# Designing a minibinder for leucyl/phenylalanyl-tRNA--protein transferase

The target is bacterial leucyl/phenylalanyl-tRNA--protein transferase.

Target sequence: MLPWLPAHRVAFPAVEHALREPDGLLAAGGDLTPAWLRCAYRHGIFPWFAPGEPILWWSPDPRLVLFPEEIHVRRSLAKRLRNAGFTVTFDHAFEAVITACATTRAAAEGTWITPAMHAAYYRLHIEGDAHSVEVWRDGELVGGLYGIALGGVFFGESMFSRVADASKVALVHLARHLAAHGGRLIDCQVHTPHLASLGARCIARTTFIDYLDQYVSAPVSSSLWPAAPSADGCTGASRHGPGADMRRGDMSREST

Starting binder: MSYSERFRRYFRNRSYRRDPEKMFDLYKRYFGESSGLSDEELDELVFYILRAYFALEDKFFPEE

The predicted pose of the binder on its target:
């Protein structure tokens, strides 16, 4: 029997109760508040559902992960990283990234990123637990990704690409940033050939949960996700384009 | 449009790791034994679950 969660109490069944078929289906119902999302992600659970339908909660076994230091960059991608004119930022345009992910997917089957999910993830972003990577070329947003960060774990939510390889560029920059700043794990949920070719690999769900138990509550360097600059009364100017916050290369999460 | 037409239309032109029709029959039996749902409600629930499941591989890294 699929459990139907009441919206007023944030609680999930143990992930061992997730179905084998369909792999990882754990529960339906609940709600999409920041509290629901934080509780889900820290326990290895994520929402995936269609607009107008009940919320579905998933915890697949095996789980696809990317250890940041294991990112694999083929020669052709390495050339594009150097030569294609991409500029990469973090947390400069979170709302534009999540909107682009939603609109890119909508043409196929309708969007899996509903208005309620968008609002909840934007709230998490304001609170410091959701982050984006932006890929720019010629001043245009051409790719990116977003996800949830709890401690040393980044839970990848979605990505988009408007030009060849832009989403891969975002992922490579994310992995390198995590490796340099004490991030431990990127959750990729389910196997895909593209993510496997970039160095992602499947692990048992029990092993994944053990990593979450270690990494989600452990303190992390402030350099991993720097605090956003203070919005003082002098902000009348835009927050500037790429590279426009107060510190080069480590922008967006500066403490105020 | 009938449920069966929607199901066939949704899965007709896609390559899948698992056979959607066999999974639908299995899930309908699995969920139907204790659901209390009408046959129509069960069809809609199982179709919805299968759609979400087969779309999971495109969650983080969608096809272009």

Every structure and binding outcome described here comes from computation, not from experiment.

## Round 1: Y48H/K59E

Q: Binder Y48 lies against target F49, A50, E53, P54 and L56, while binder K59 forms a salt bridge with target E157. What does Y48H/K59E do?

A: Predicted affinity falls sharply, and no reliable binding pose emerges. Placing a negative charge beside target E157 is a likely cause, though Y48H may contribute. The starting design remains the parent, the best design so far.

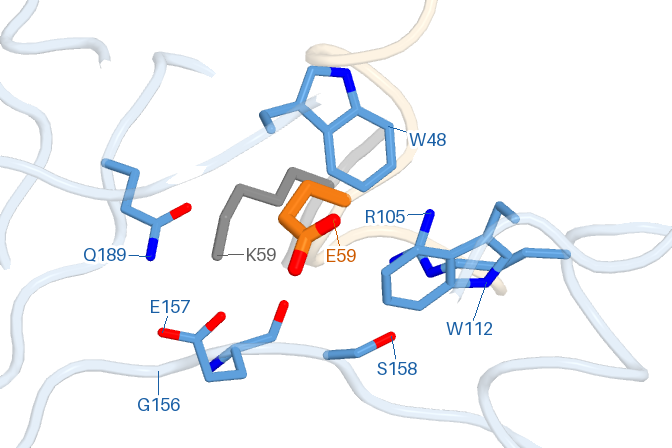
Binder K59E near target W48, E157 and Q189, with the old side chain gray, the new one orange and target residues blue. In every panel, a dashed line is a polar contact in that particular model; the text counts only contacts that most of the models share.

## Round 2: Y30Q/R51K

Q: Binder Y30 rests on target L19, and binder R51 only grazes target A50, E53 and W112. How does Y30Q/R51K fare?

A: It is predicted to improve binding and becomes the parent. Binder Q30 hydrogen-bonds to the backbone of target E21, while binder K51 just brushes target W112. The new bond may explain the gain, but neither mutation is tested alone.

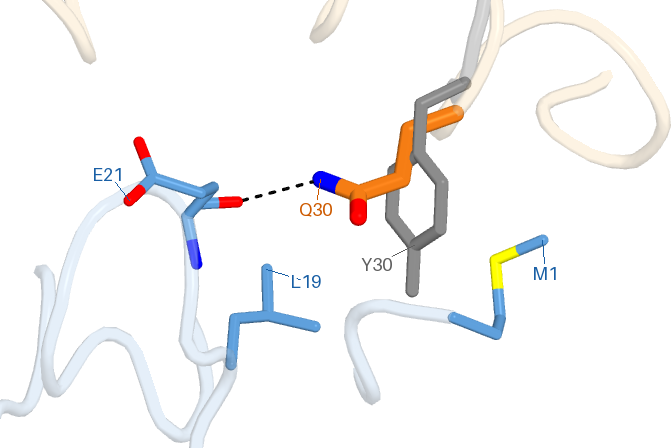
Binder Y30Q with target M1, L19 and E21.

## Round 3: L56F/K59E

Q: Binder L56 nestles among target F46, W48, W58 and V190, and binder K59 pairs with target E157. What follows from L56F/K59E?

A: The pair is computed to be strongly unfavorable, and the binder cannot be placed with confidence. Charge repulsion is again plausible, and the larger phenylalanine may crowd its aromatic neighbors.

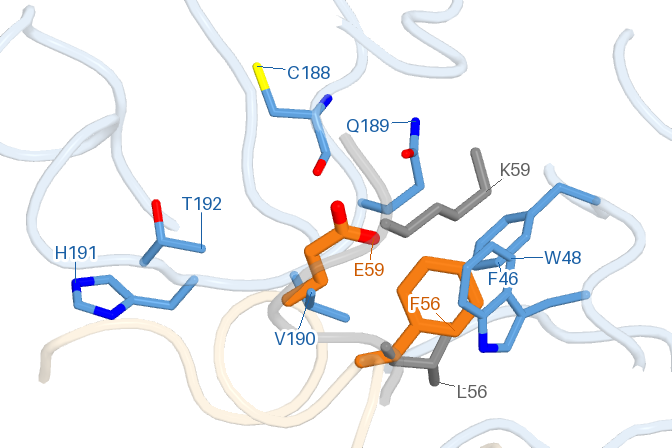
Binder L56F/K59E, laid onto the parent's pose, near target F46, W48, Q189 and V190.

## Round 4: L45K/A52I/Y53W

Q: In the binder's third helix, L45 skims target W4, A52 meets target W48 and W112, and Y53 contacts target P22, D23 and W58. What is expected of L45K/A52I/Y53W?

A: Predicted affinity drops steeply, leaving no trustworthy pose. Larger side chains at binder positions 52 and 53 may not fit, although the three effects cannot be separated.

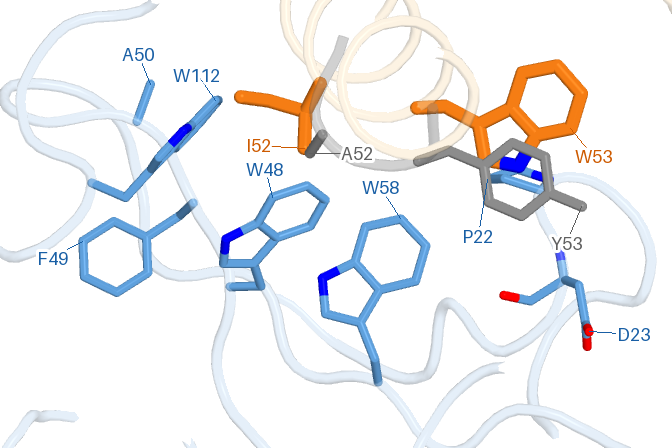
Binder A52I/Y53W among target P22, D23, W48, W58 and W112.

## Round 5: K51R/K59R

Q: Binder K51 lightly touches target W112, while binder K59 runs past target F46 and W48 to E157. Does K51R/K59R matter?

A: Predicted affinity is about the same, so the parent stays. Binder R59 keeps the salt bridge to target E157, and binder R51 adds one to target E53. Position 59 appears to accept either long, positive side chain.

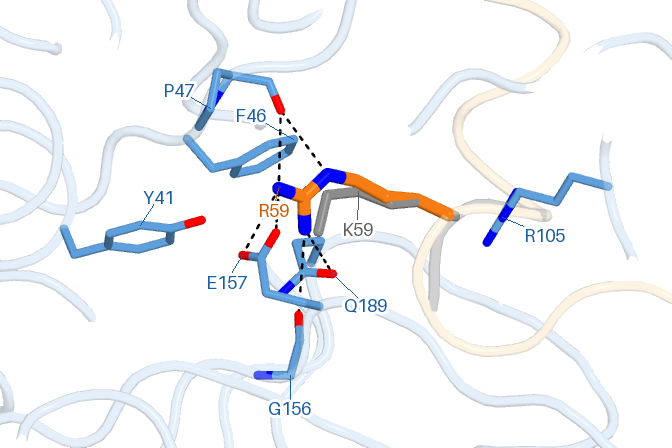
Binder K59R with target F46, P47, G156, E157 and Q189.

## Round 6: F60L/F61Y

Q: In the binder's tail, F60 fills a pocket that includes target M159, L171 and C188, and F61 leans on target M159, K168, H194 and L195. What does F60L/F61Y bring?

A: It is predicted to impair binding. Binder Y61 keeps the same neighbors, but binder L60 no longer reaches target L171, suggesting that leucine fills the pocket less well.

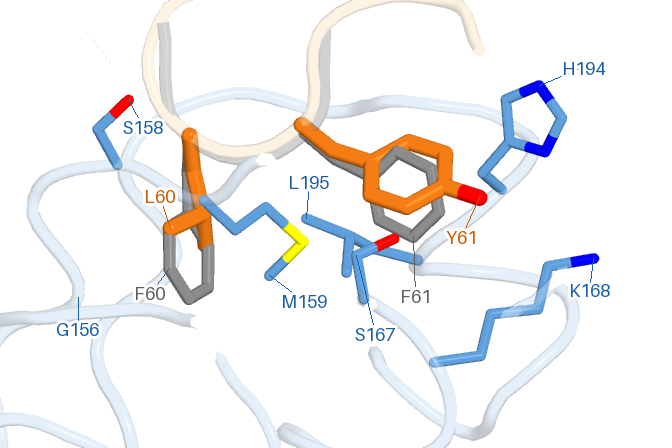
Binder F60L/F61Y beside target G156, M159, K168, H194 and L195.

## Round 7: Y27R/E57R

Q: Binder Y27, in the second helix, covers target E21 and P22, while binder E57 scarcely meets target V190 and T192. How does Y27R/E57R compare with the parent?

A: Predicted affinity falls. Binder R27 hydrogen-bonds to the backbone of target E21, but binder Q30 loses its own bond there, and binder R57 finds no lasting partner. The new bond may merely displace an existing one.

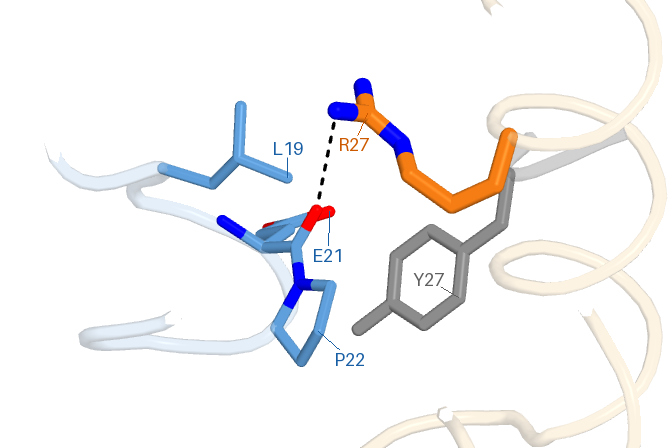
Binder Y27R with target L19, E21 and P22.

## Round 8: I49M/L56R

Q: Binder I49 touches target P22 and L25, and binder L56 sits against target F46, W48, W58 and V190. What happens with I49M/L56R?

A: The mutations are predicted to impair binding severely, and the model settles on no dependable pose. Burying a charge among hydrophobic residues is the likelier problem, though I49M is not cleared.

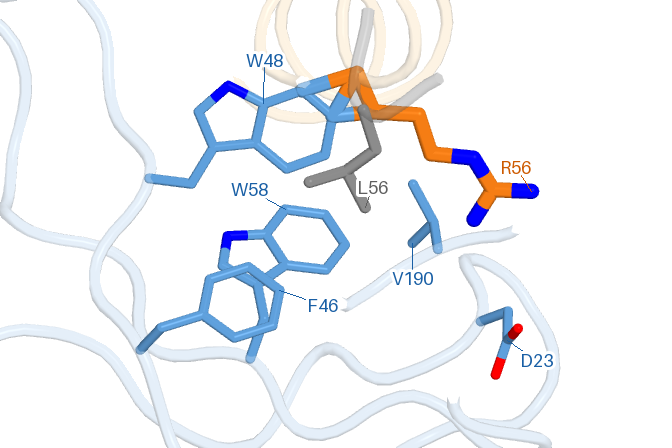
Binder L56R near target D23, F46, W48, W58 and V190.

## Round 9: Y10F/F61Y

Q: Binder Y10, in the first helix, grazes target E109, and binder F61 contacts target M159, K168, H194 and L195. What is the effect of Y10F/F61Y?

A: The pair is computed to be roughly neutral and is not kept. Binder F10 makes no stable contact, and binder Y61 retains the old ring's partners. This points to F60L as the probable cause of the loss in round 6.

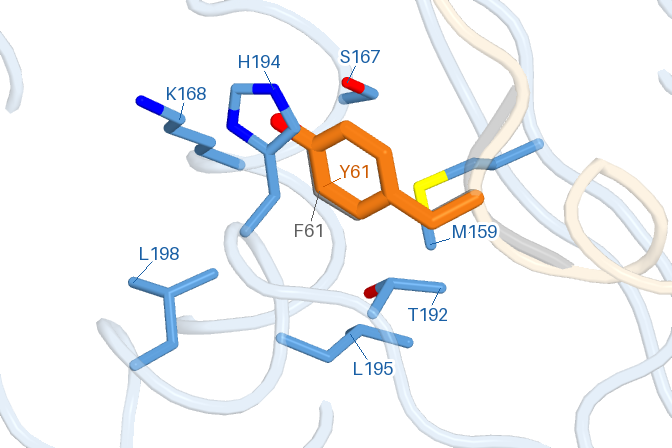
Binder F61Y against target M159, K168, H194 and L195.

## Round 10: Y48Q/L56K/P62M

Q: Binder Y48 spans a patch around target F49 and P54, binder L56 contacts target F46, W48, W58 and V190, and binder P62 meets target R105 and M159. Where does Y48Q/L56K/P62M lead?

A: The combination is computed to be unfavorable, and the pose shifts. Binder K56 keeps only target W48 from that cluster and bonds to the backbone of target D23, while binder Q48 and M62 touch less than their predecessors. Lost hydrophobic packing is a reasonable explanation.

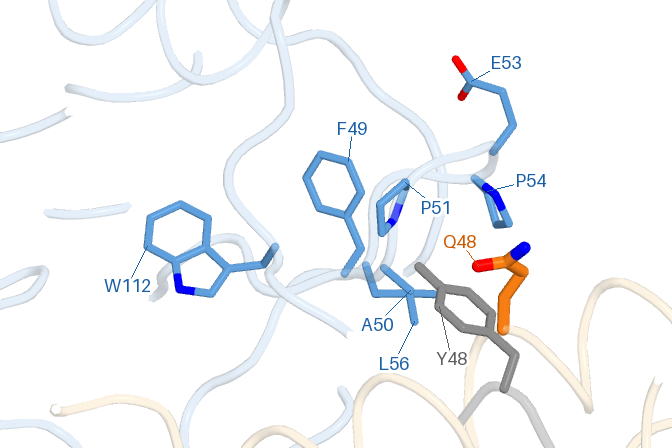
Binder Y48Q with target F49, A50, E53, P54 and L56.

## Round 11: L26M/K59Y/F60Y

Q: Binder L26 rests on target E21, binder K59 pairs with target E157, and binder F60 reaches target L171 and C188. What does L26M/K59Y/F60Y do?

A: A large fall in predicted affinity results, with no credible pose. Removing the positive charge and pushing a hydroxyl into a largely nonpolar pocket could both be costly.

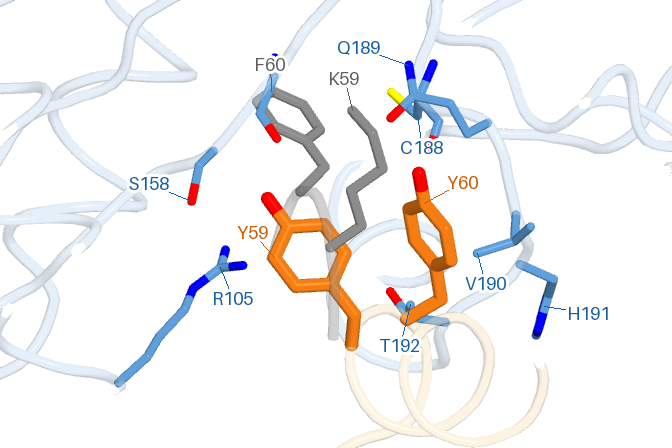
Binder K59Y/F60Y, laid onto the parent's pose, near target E157, S158, C188 and Q189.

## Round 12: Y48I/A55P

Q: Binder Y48 contacts target F49, A50, E53, P54 and L56, and binder A55 touches target W48 and W112. How does Y48I/A55P turn out?

A: Predicted affinity rises, making this the new parent. Binder I48 keeps target E53, P54 and L56, and binder P55 keeps target W48. Nearby, binder K51 gains a salt bridge to target E53, and binder A52 settles against target W48. The helix may seat better, though neither mutation can be credited alone.

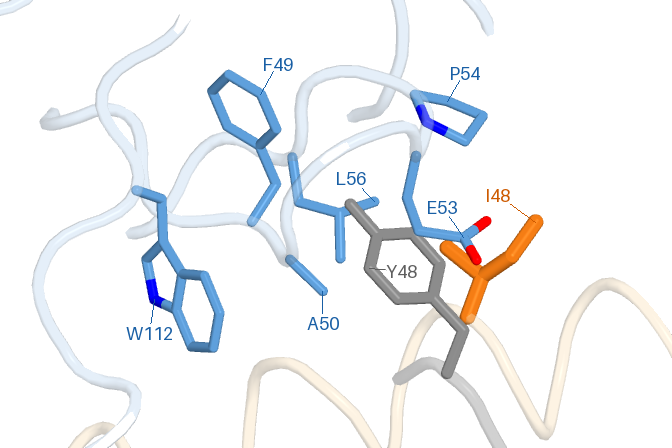
Binder Y48I beside target F49, E53, P54 and L56.

## Round 13: S34T/D58N

Q: Binder S34, in a loop, brushes target M1, while binder D58 has no consistent partner in the parent. What comes of S34T/D58N?

A: Predicted binding hardly moves, and the parent is retained. Binder T34 now rests on target M1, and the backbone of binder N58 hydrogen-bonds to target R105. These contacts seem to add little.

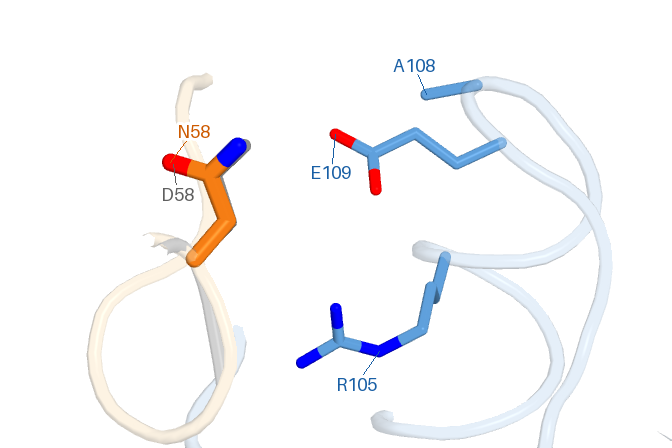
Binder D58N with target R105, A108 and E109.

## Round 14: K59Y/E64H

Q: Binder K59 bonds to target G156, E157 and Q189, whereas binder E64 makes no persistent contact. What is expected of K59Y/E64H?

A: It is predicted to impair binding. The pose moves, binder Y59 touches only target W48, and binder H64 just reaches target S161. Losing the lysine's salt bridge and hydrogen bonds probably accounts for the decline.

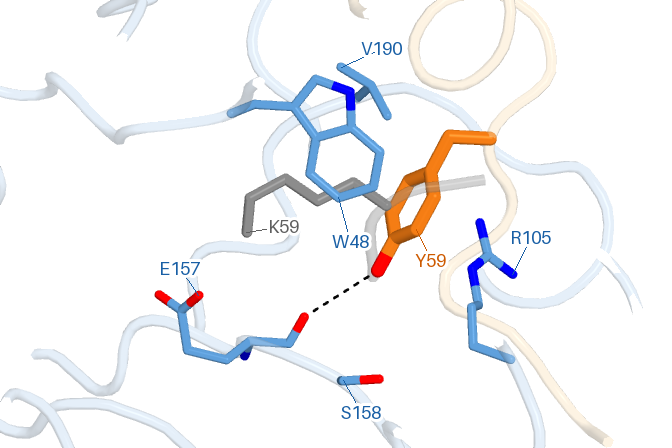
Binder K59Y near target W48, R105 and E157, with the parent laid onto the variant's pose.

## Round 15: P55G/F61S

Q: Binder P55 lies on target W48, and binder F61 on target M159, K168, H194 and L195. What does P55G/F61S change?

A: Predicted affinity stays about level, so the parent stands. Both new residues make only faint contact, and binder F60 loses its backbone bond to target M159. However, F60 gains target L145, and binder P62 takes over target K168 and H194, which may compensate.

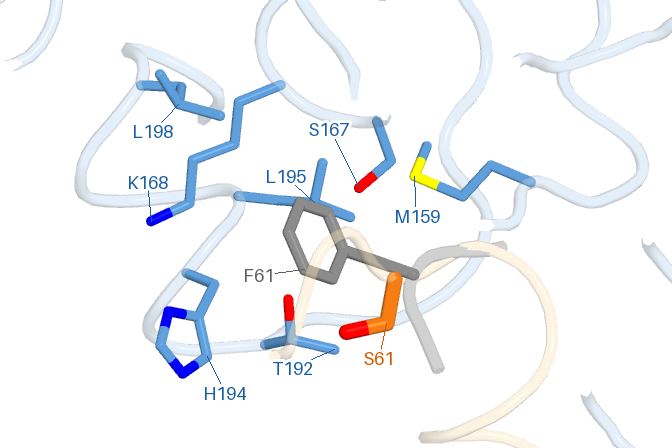
Binder F61S with target M159, K168, H194 and L195.

## Round 16: E44K/P55G/F61S

Q: Binder E44, in the third helix, has no regular target partner, binder P55 touches target W48, and binder F61 covers the patch around target H194. How does E44K/P55G/F61S fare?

A: The trio is computed to be favorable and becomes the parent. The tail rearranges much as in round 15, which differs only by E44K, so that mutation appears to tip the balance. Contacts do not explain why, since binder K44 holds none steadily. Longer-range electrostatics is one possibility.

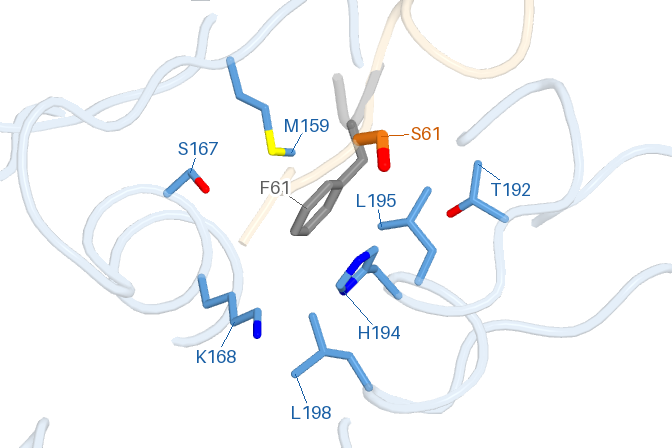
Binder F61S near target M159, T192, H194 and L195.

## Round 17: Y27R/F60R

Q: Binder Y27 contacts target E21 and P22, and binder F60 sits among target L145, M159, L171 and C188. What follows from Y27R/F60R?

A: Predicted affinity falls a long way, and the binder shifts. Binder R27 forms a salt bridge with target E21, while binder R60 leaves the pocket to pair with target D23. These charge pairs apparently cannot replace the buried phenyl ring.

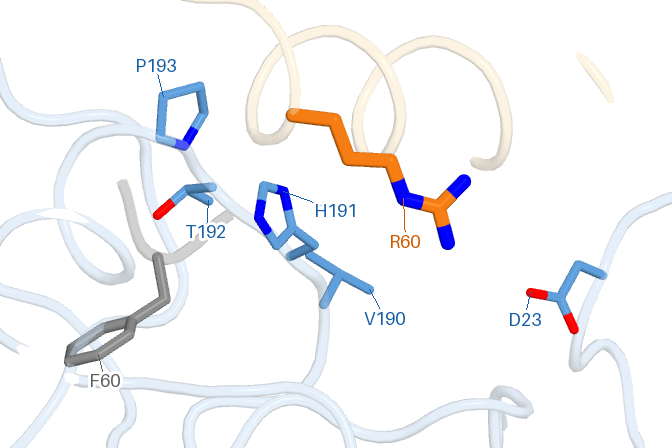
Binder F60R near target D23, V190 and H191, with the parent laid onto the variant's pose.

## Round 18: N13G/Y53E

Q: Binder N13, in a loop, has no lasting target contact, and binder Y53 lies against target P22, D23 and W58. What does N13G/Y53E do?

A: Computed binding is essentially unchanged, and the mutations are not kept. Binder G13 stays unengaged. Binder E53 retains target P22 but sits near the like-charged target E21, so the contacts do not readily explain this tolerance.

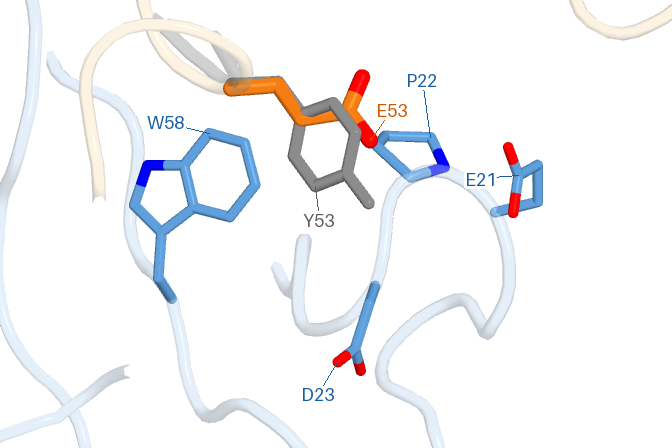
Binder Y53E with target E21, P22, D23 and W58.

## The resulting design

The best design comes from round 16 and carries Y30Q/E44K/Y48I/R51K/A55G/F61S relative to the start. Its predicted binding is far better than the starting design's, and its interface is modelled with confidence.

Final binder: MSYSERFRRYFRNRSYRRDPEKMFDLYKRQFGESSGLSDEELDKLVFIILKAYFGLEDKFSPEE

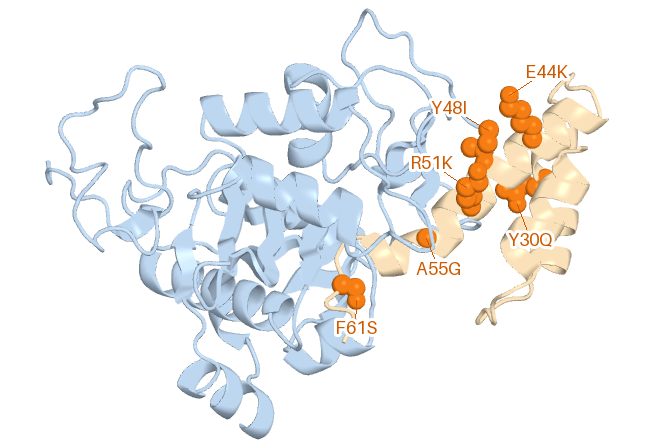
The whole final complex, with the target pale blue, the binder pale orange and side chains that differ from the start as orange spheres.

## What this target wants from a binder

The predictions favor an interface built on binder positions 56, 59 and 60, although these were always mutated alongside other residues. Leucine at 56 suits the hydrophobic cluster of target F46, W48, W58 and V190. Lysine at 59, or apparently arginine, supplies a long, positive partner for target E157. Phenylalanine at 60 fills the pocket of target L145, M159, L171 and C188.

Around this core, the favored binder places Y27 and Q30 by target E21, sets I48 and K51 by target E53, and carries lysine at 44. Binder positions 53, 55 and 61 seem more forgiving, accepting glutamate, glycine and serine respectively.

The predictions argue against an acidic or aromatic residue at binder position 59, a positive charge at 56, and leucine or arginine at 60. Extra bulk at 52, 53 or 56, tyrosine at 60 and arginine at 27 are also suspect, with less certainty. New salt bridges elsewhere are not expected to make up for an emptied hydrophobic pocket.